The target is an archaeal adenine methyltransferase, possibly just one domain of it.

Target sequence: MGHTKHKAMLTSLNQDWRTPKRIYEELNKEFKFKFDPCPSNAKFNGLEIEWKKSNYCNPPYTTKIQNAFVKKAWEESRKGKLCVLLLPVRTSSKRWQKYILPYATEIRFLAGRLKFNDGTGGSTFCSAVVIFDGKKK

Starting minibinder: MIKEENLKFIPADKIDPKEEAYVYDPEIGKKIKASPNADPSLIFAGNQLQELMDIKDTKDPEEIKKVKELILLVVKDPELKERFRKAIEKY

Predicted complex (target, then binder):
Amino acid sequence: MGHTKHKAMLTSLNQDWRTPKRIYEELNKEFKFKFDPCPSNAKFNGLEIEWKKSNYCNPPYTTKIQNAFVKKAWEESRKGKLCVLLLPVRTSSKRWQKYILPYATEIRFLAGRLKFNDGTGGSTFCSAVVIFDGKKK
Amino acid sequence: MIKEENLKFIPADKIDPKEEAYVYDPEIGKKIKASPNADPSLIFAGNQLQELMDIKDTKDPEEIKKVKELILLVVKDPELKERFRKAIEKY
Repeated sequence: MGHTKHKAMLTSLNQDWRTPKRIYEELNKEFKFKFDPCPSNAKFNGLEIEWKKSNYCNPPYTTKIQNAFVKKAWEESRKGKLCVLLLPVRTSSKRWQKYILPYATEIRFLAGRLKFNDGTGGSTFCSAVVIFDGKKK
Repeated sequence: MIKEENLKFIPADKIDPKEEAYVYDPEIGKKIKASPNADPSLIFAGNQLQELMDIKDTKDPEEIKKVKELILLVVKDPELKERFRKAIEKY
């Protein structure tokens, strides 16, 4: 018995979090990404594979998944890889306290509301580009 | 803690000309559109003050201390820094 509702809901959540095209294009111009561990319609689990040399990750907007991908990005950077994430600014969260604030090579705080497809309601959250560059320690 | 030189503050319109910045306004009790010329680091600091208000009773003191340190790290003007220092003391 298949649960079409469950499958469609997971696919919709991934699409609702897609990076604004202009932001991705500017980052890709700078970093020349070779891998996206969280693509829309992923056929793999990005947490369970080795990443490439230059990675862009916009993980789903849930606490457990963001914590896992931030940790994974940091682990891959410890192997000398470049990992760039687009994340909500939640400086009190475990991923920010444990990984981003102590170990990010660079953080770029974006002062504007990004147009995601998630519809987080009337509240505005800020986003940050978080860079773990394993070639810079 | 990340070093100050590795923090950057990007105005919204530099990434996408249609994007606008929002900052918490305590008199209204919600985030409002920031002035077009607002300093993005001050927008960040004001929004982190809101985060302290939201977490003061639910996070351990060391996590709260790190958010306070980040706020004070990013505000450069001495007068504004002192105003933020006073505002965060109660958390």

All structures here are modeled rather than measured, so every effect on binding is a prediction.

Binder N47, in the first helix, only grazes target C126. Is it correct to say that the N47→Q variant outperforms the starting design in predicted binding? Correct; it outperforms it and becomes the reference, the design to beat. Q47 packs against C126, probably because its extra methylene supplies the reach that asparagine lacks.

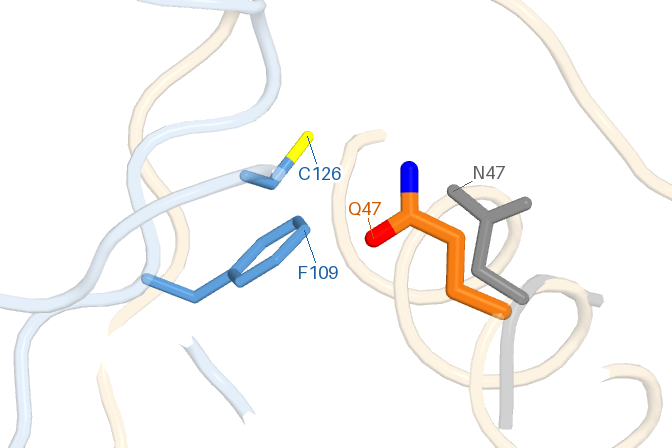
N47→Q beside target F109 and C126, with the old side chain gray, the new one orange and target residues blue. The close-ups each come from a single predicted structure, whose polar contacts are dashed; the text counts only contacts that most of the models share.

How is predicted binding affected by E19→A, at a loop residue that touches target G112 and hydrogen-bonds to the backbone of R113? Positively, and this variant becomes the reference. A19 keeps only the G112 contact, but neighboring binder E20 gains a backbone hydrogen bond with R113. A smaller side chain may let the two backbones settle together.

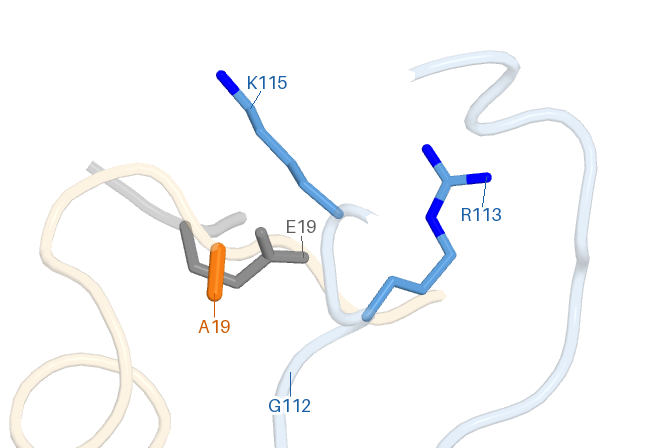
E19→A with target G112, R113 and K115.

Binder loop residue E20 pairs with the backbone of target R113. In the first helix, F44 rests on target F109, Q48 hydrogen-bonds to T91, and Q50 has no steady partner. Do E20→I, F44→I, Q48→I and Q50→E together raise predicted binding? They do, and all four enter the reference. I20 keeps the backbone bond, I44 reaches target F109, A111 and C126, I48 packs on T91, and E50 forms a salt bridge with R113. Broader nonpolar packing and the charge pair plausibly help, though no substitution can be credited individually.

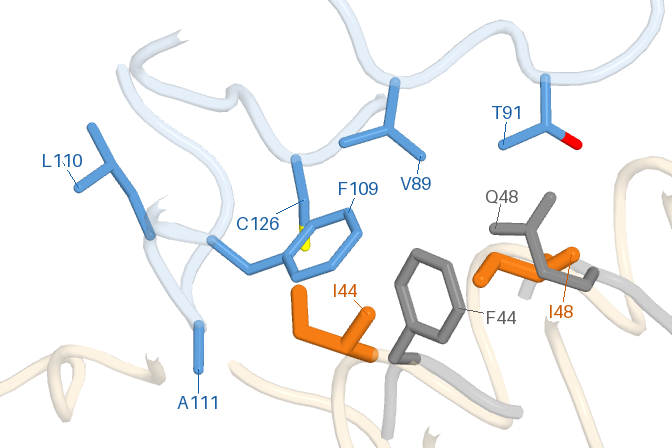
F44→I and Q48→I with target V89, T91, F109, A111 and C126.

Binder Y22, in the second strand, lies against target R113. In the second helix, E63 meets target Q97, V67 touches T91 and S92, and L70 touches T91 and L101. How do Y22→Q, E63→H, V67→I and L70→M change modeled binding? They erode it badly, so the reference stays. Q22 leaves R113, H63 loses the backbone hydrogen bond to Q97, I67 keeps its partners, and M70 trades T91 for F109. Weaker support around R113 is one possible cause.

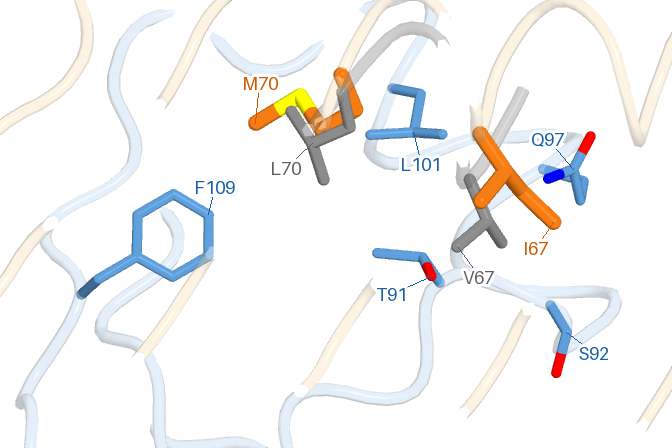
V67→I and L70→M with target T91, S92, Q97, L101 and F109.

Binder loop residue I15 nestles among target I23, L110, A111 and L114. Does the I15→P variant outperform the reference in predicted binding? No; it underperforms by a wide margin. P15 finds no lasting contact, and binder A19 and I20 lose their hold on target G112 and R113. The isoleucine seems to anchor the whole loop in a hydrophobic patch.

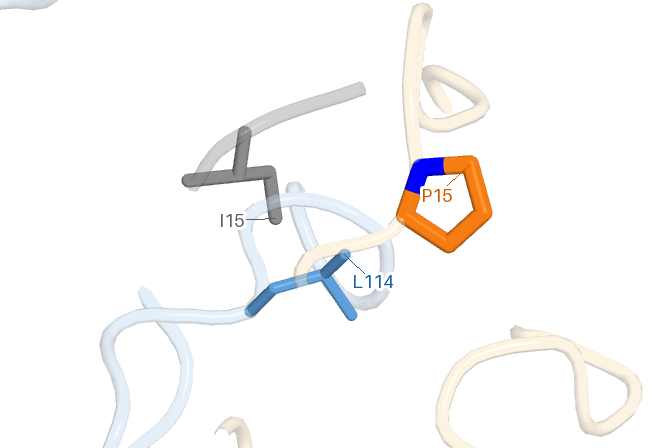
I15→P near target L114, with the old binder overlaid on the new pose.

Binder E51, in the first helix, packs against target R90 and hydrogen-bonds to the backbones and side chains of T91 and S92. How is predicted binding affected by E51→K? Negatively. The hydrogen bonds vanish, and K51 brings a positive charge close to R90. Lysine cannot accept hydrogen bonds as a carboxylate does, which likely explains the loss.

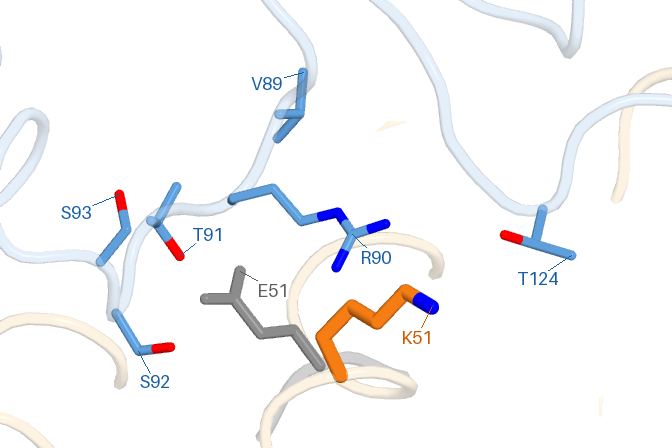
E51→K with target R90, T91 and S92.

Binder D13 has no steady partner, P40 brushes target A111, I44 packs on F109, A111 and C126, and E63 meets Q97. Do D13→Q, P40→M, I44→L and E63→G raise predicted binding? They don't; they lower it sharply. Q13 stays free and M40 gains packing on A111, but L44 loses C126 and G63 nearly lets go of Q97. Glycine may also loosen the second helix, though the blame cannot be divided.

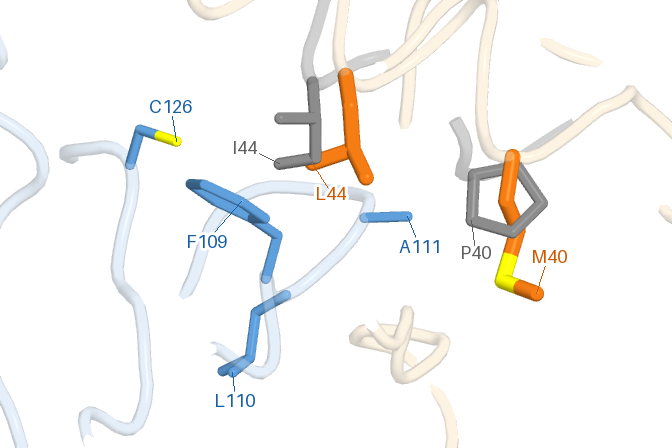
P40→M and I44→L with target F109, L110, A111 and C126.

How does E51→A, which shortens the glutamate bonded to target T91 and S92, change modeled binding? It erodes it severely. A51 makes only glancing contact with T91. Since a neutral residue also fails here, the missing hydrogen bonds probably matter more than repulsion from target R90.

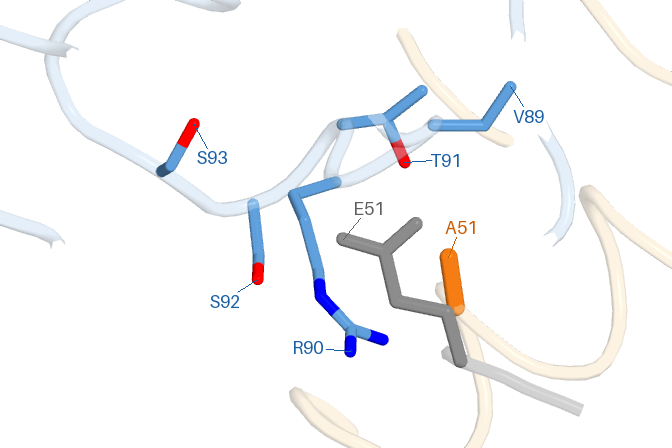
E51→A with target R90, T91 and S92.

Is it correct to say that Y22→N, replacing the ring that lies on target R113, beats the reference in predicted binding? Incorrect; it falls far short. N22 has no stable contact, and binder I20 loses its backbone bond to R113. The tyrosine may hold the arginine in a position that supports that bond.

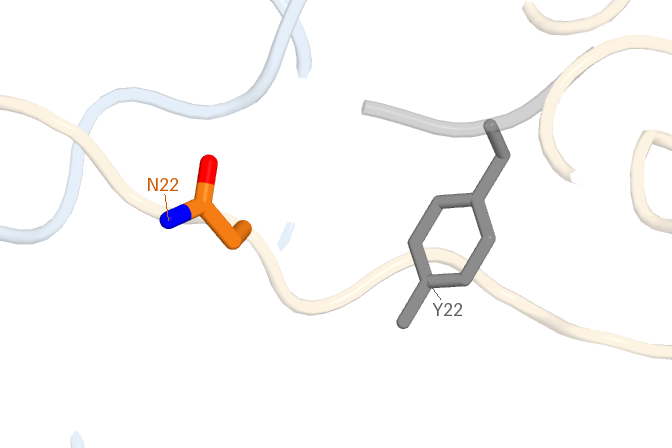
Y22→N, with the old binder overlaid on the new pose and no target residue near enough to draw.

Binder I10, in the first strand, pairs with the backbone of target F109 and A111 and packs on L110. I48 touches target T91, while Y22 and E50 engage R113. How is predicted binding affected by I10→E, Y22→W, I48→L and E50→Q? Very negatively. E10 and L48 keep the old contacts, but W22 and Q50 both leave R113. Losing that arginine is a likely contributor, and an aromatic ring at position 22 does not by itself guarantee contact.

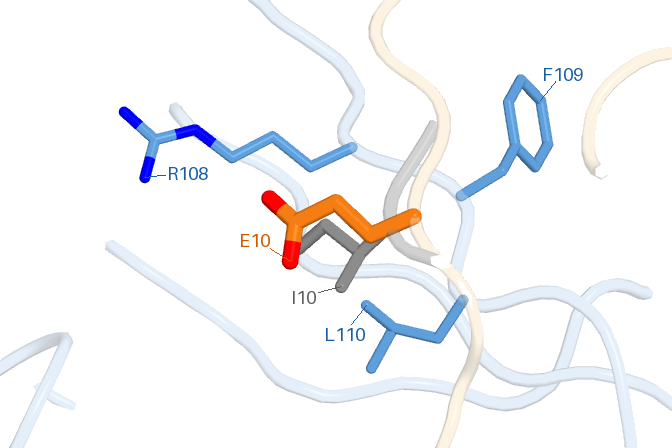
I10→E with target R108, F109 and L110.

Does A19→S, at the loop residue touching target G112, raise predicted binding? It doesn't; binding is about flat, and the reference keeps alanine. S19 packs on target L114 instead, while binder A12 picks up G112. Serine is apparently small enough to fit with some local rearrangement.

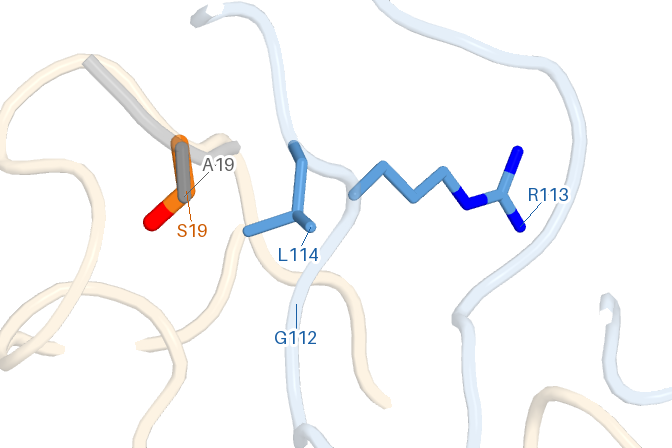
A19→S with target G112, R113 and L114.

Binder A12 skims target A111 and G112, I15 fills the patch around L110, and I44 covers F109, A111 and C126. Q47 packs on target V89, F125 and C126 and bonds to the C126 backbone. How do A12→K, I15→P, I44→L and Q47→E change modeled binding? They erode it heavily. K12 packs on A111, L44 trades A111 for V89, and E47 abandons its partners for a salt bridge with R113. P15 again detaches, and since it is so costly alone, the other substitutions are hard to judge.

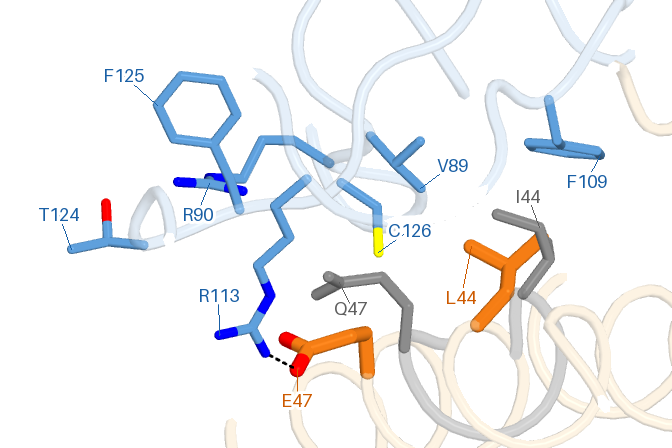
I44→L and Q47→E with target V89, F109, R113, F125 and C126.

Binder K8, in the first strand, packs on target E106 and R108 and pairs with the backbone of I107 and F109. I15 sits by target L110, P17 grazes R22, and E51 grips T91 and S92. Does a variant with K8→E, I15→T, P17→Q and E51→D outperform the reference in predicted binding? No; it underperforms greatly, and the pose shifts. E8 lies near the like-charged E106, T15 and Q17 make no steady contact, and the shorter D51 holds T91 but misses S92. Several anchors seem to weaken at once.

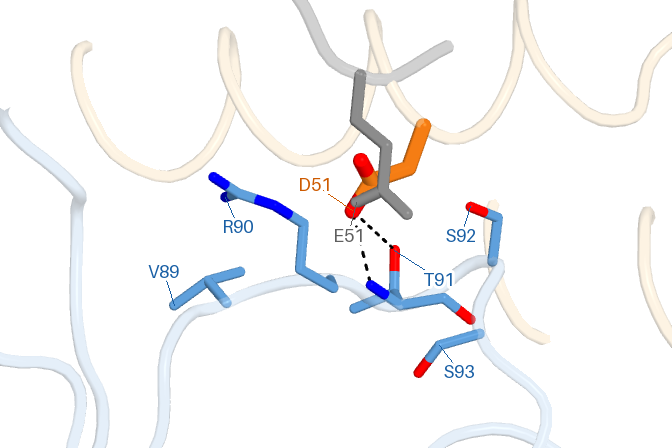
E51→D with target R90, T91 and S92.

How is predicted binding affected by K8→E alone, at the strand position flanked by target E106 and R108? Very negatively. The binder shifts, E8 trades its strand pairing for a backbone bond with target K115, and binder E51 loses its bonds to S92. Repulsion from E106 may disfavor the original alignment.

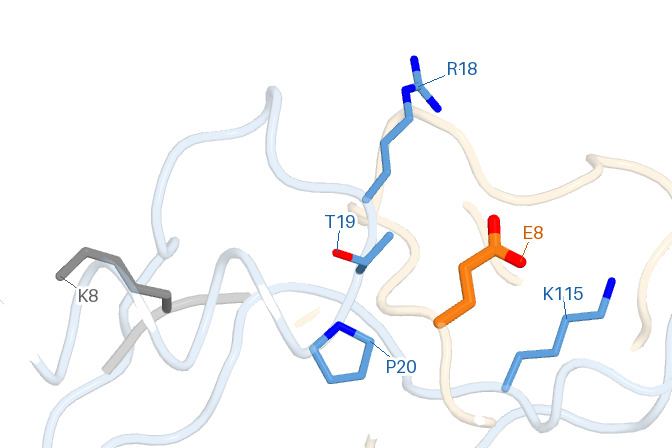
K8→E with target R18, T19, P20 and K115, the old binder overlaid on the new pose.

Binder D16 lightly touches target R22 and L114, I43 packs on A111, E51 bonds to T91 and S92, and I55 rests on S92. Do D16→N, I43→L, E51→W and I55→F raise predicted binding? They don't; they lower it drastically. The model cannot place this variant reliably, so its contacts offer no explanation. Removing the E51 carboxylate is a reasonable suspect, given the single substitutions there.

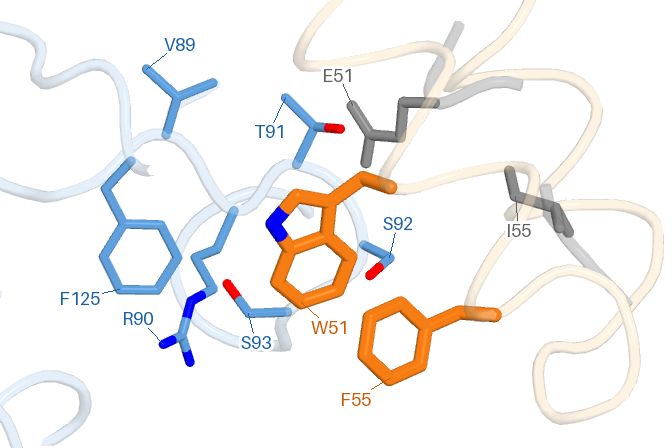
E51→W and I55→F with target R90, T91, S92 and F125.

Binder K8 lies between target E106 and R108, P11 brushes A111, and I44 and Q47 share the surface around C126. How do K8→E, P11→L, I44→V and Q47→I change modeled binding? They erode it greatly. E8 keeps the strand pairing and forms a salt bridge with R108, yet remains close to E106. L11 adds little, V44 retains only F109, and I47 packs but loses the hydrogen bond to C126. The new charge pair apparently cannot offset these costs.

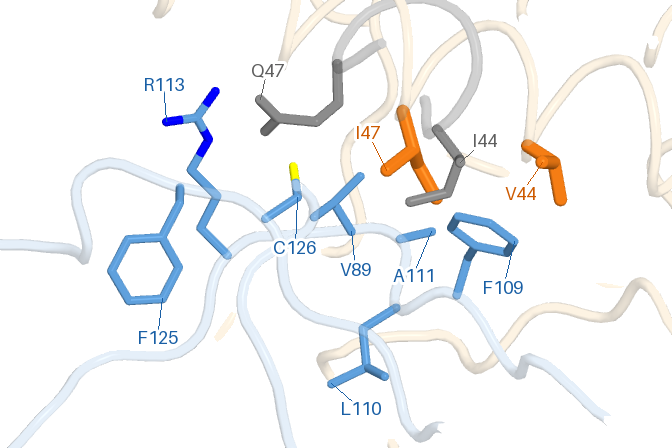
I44→V and Q47→I with target V89, F109, A111, F125 and C126.

Is it correct to say that A19→H, at the loop position against target G112, outperforms the reference in predicted binding? Incorrect; it underperforms. H19 only skims target G112 and R113. With alanine and serine doing better than glutamate and histidine, this spot seems to prefer a small side chain.

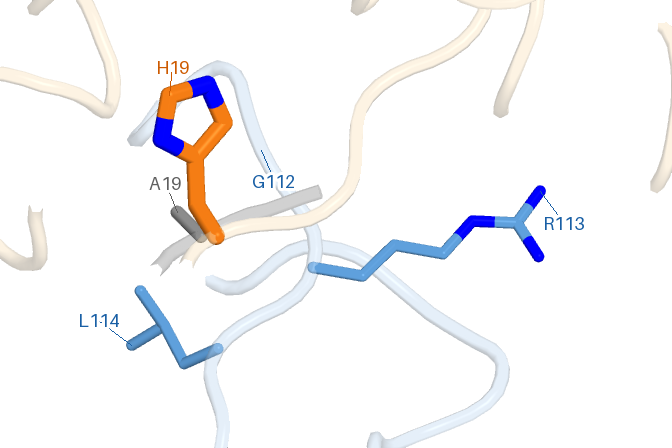
A19→H with target G112, R113 and L114.

Binder I10 packs on target L110, I20 pairs with the R113 backbone, I43 touches A111, and Q47 bonds to C126. How is predicted binding affected by I10→K, I20→D, I43→L and Q47→L? Very negatively. K10 adds a salt bridge with target E26 and L43 keeps A111, but D20 disengages, and L47 loses F125 and the bond to C126. Those losses may outweigh the gain, though none is isolated here.

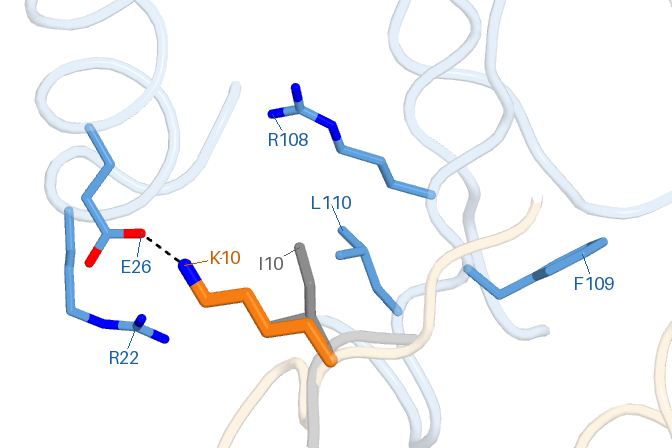
I10→K with target R22, E26, R108, F109 and L110.

Does I15→E, at the residue tucked among target I23, L110, A111 and L114, raise predicted binding? It doesn't; it lowers it steeply. Like proline and threonine, E15 makes no steady contact, and binder A19 and I20 come loose. A charged group is probably a poor match for this nonpolar patch.

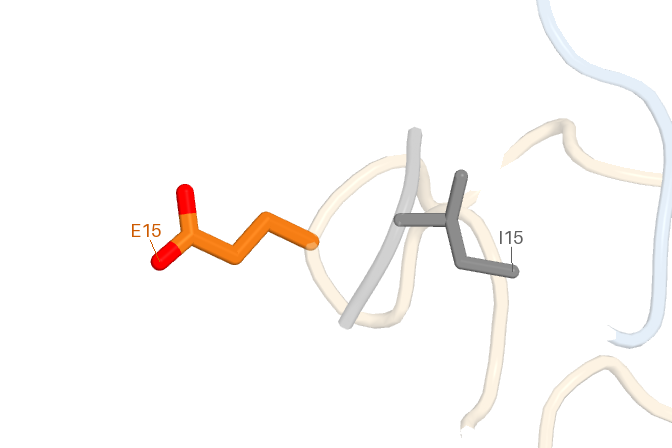
I15→E, with the old binder overlaid on the new pose and no target residue near enough to draw.

The best design overall carries E19→A, E20→I, F44→I, N47→Q, Q48→I and Q50→E. It has a confidently modeled interface and is predicted to bind far better than the starting design.

Final sequence: MIKEENLKFIPADKIDPKAIAYVYDPEIGKKIKASPNADPSLIIAGQILEELMDIKDTKDPEEIKKVKELILLVVKDPELKERFRKAIEKY

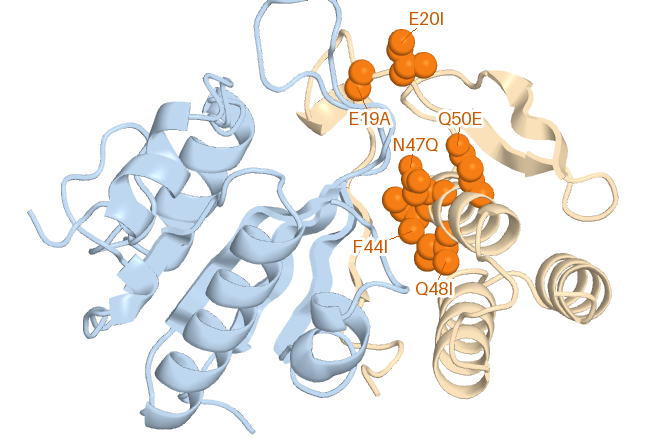
The final complex, with the target pale blue, the binder pale orange and the changed side chains as orange spheres.

The predictions favor a binder whose first strand pairs with the target backbone from I107 to A111, with lysine at position 8 beside target E106. They favor hydrophobic I15 in the patch formed by target I23, L110 and L114, a small residue at 19, and Y22 against target R113. In the first helix, they favor Q47 reaching target C126 and E51 accepting hydrogen bonds from T91 and S92. Binder I20, I44, I48 and E50 are supported as a group, providing a backbone bond and a salt bridge to target R113 and packing around F109 and T91.

The predictions disfavor glutamate at binder position 8, proline or a charge like glutamate's at 15, bulk at 19, and giving up Y22 or E51. A new salt bridge is unlikely to make up for losing these anchors.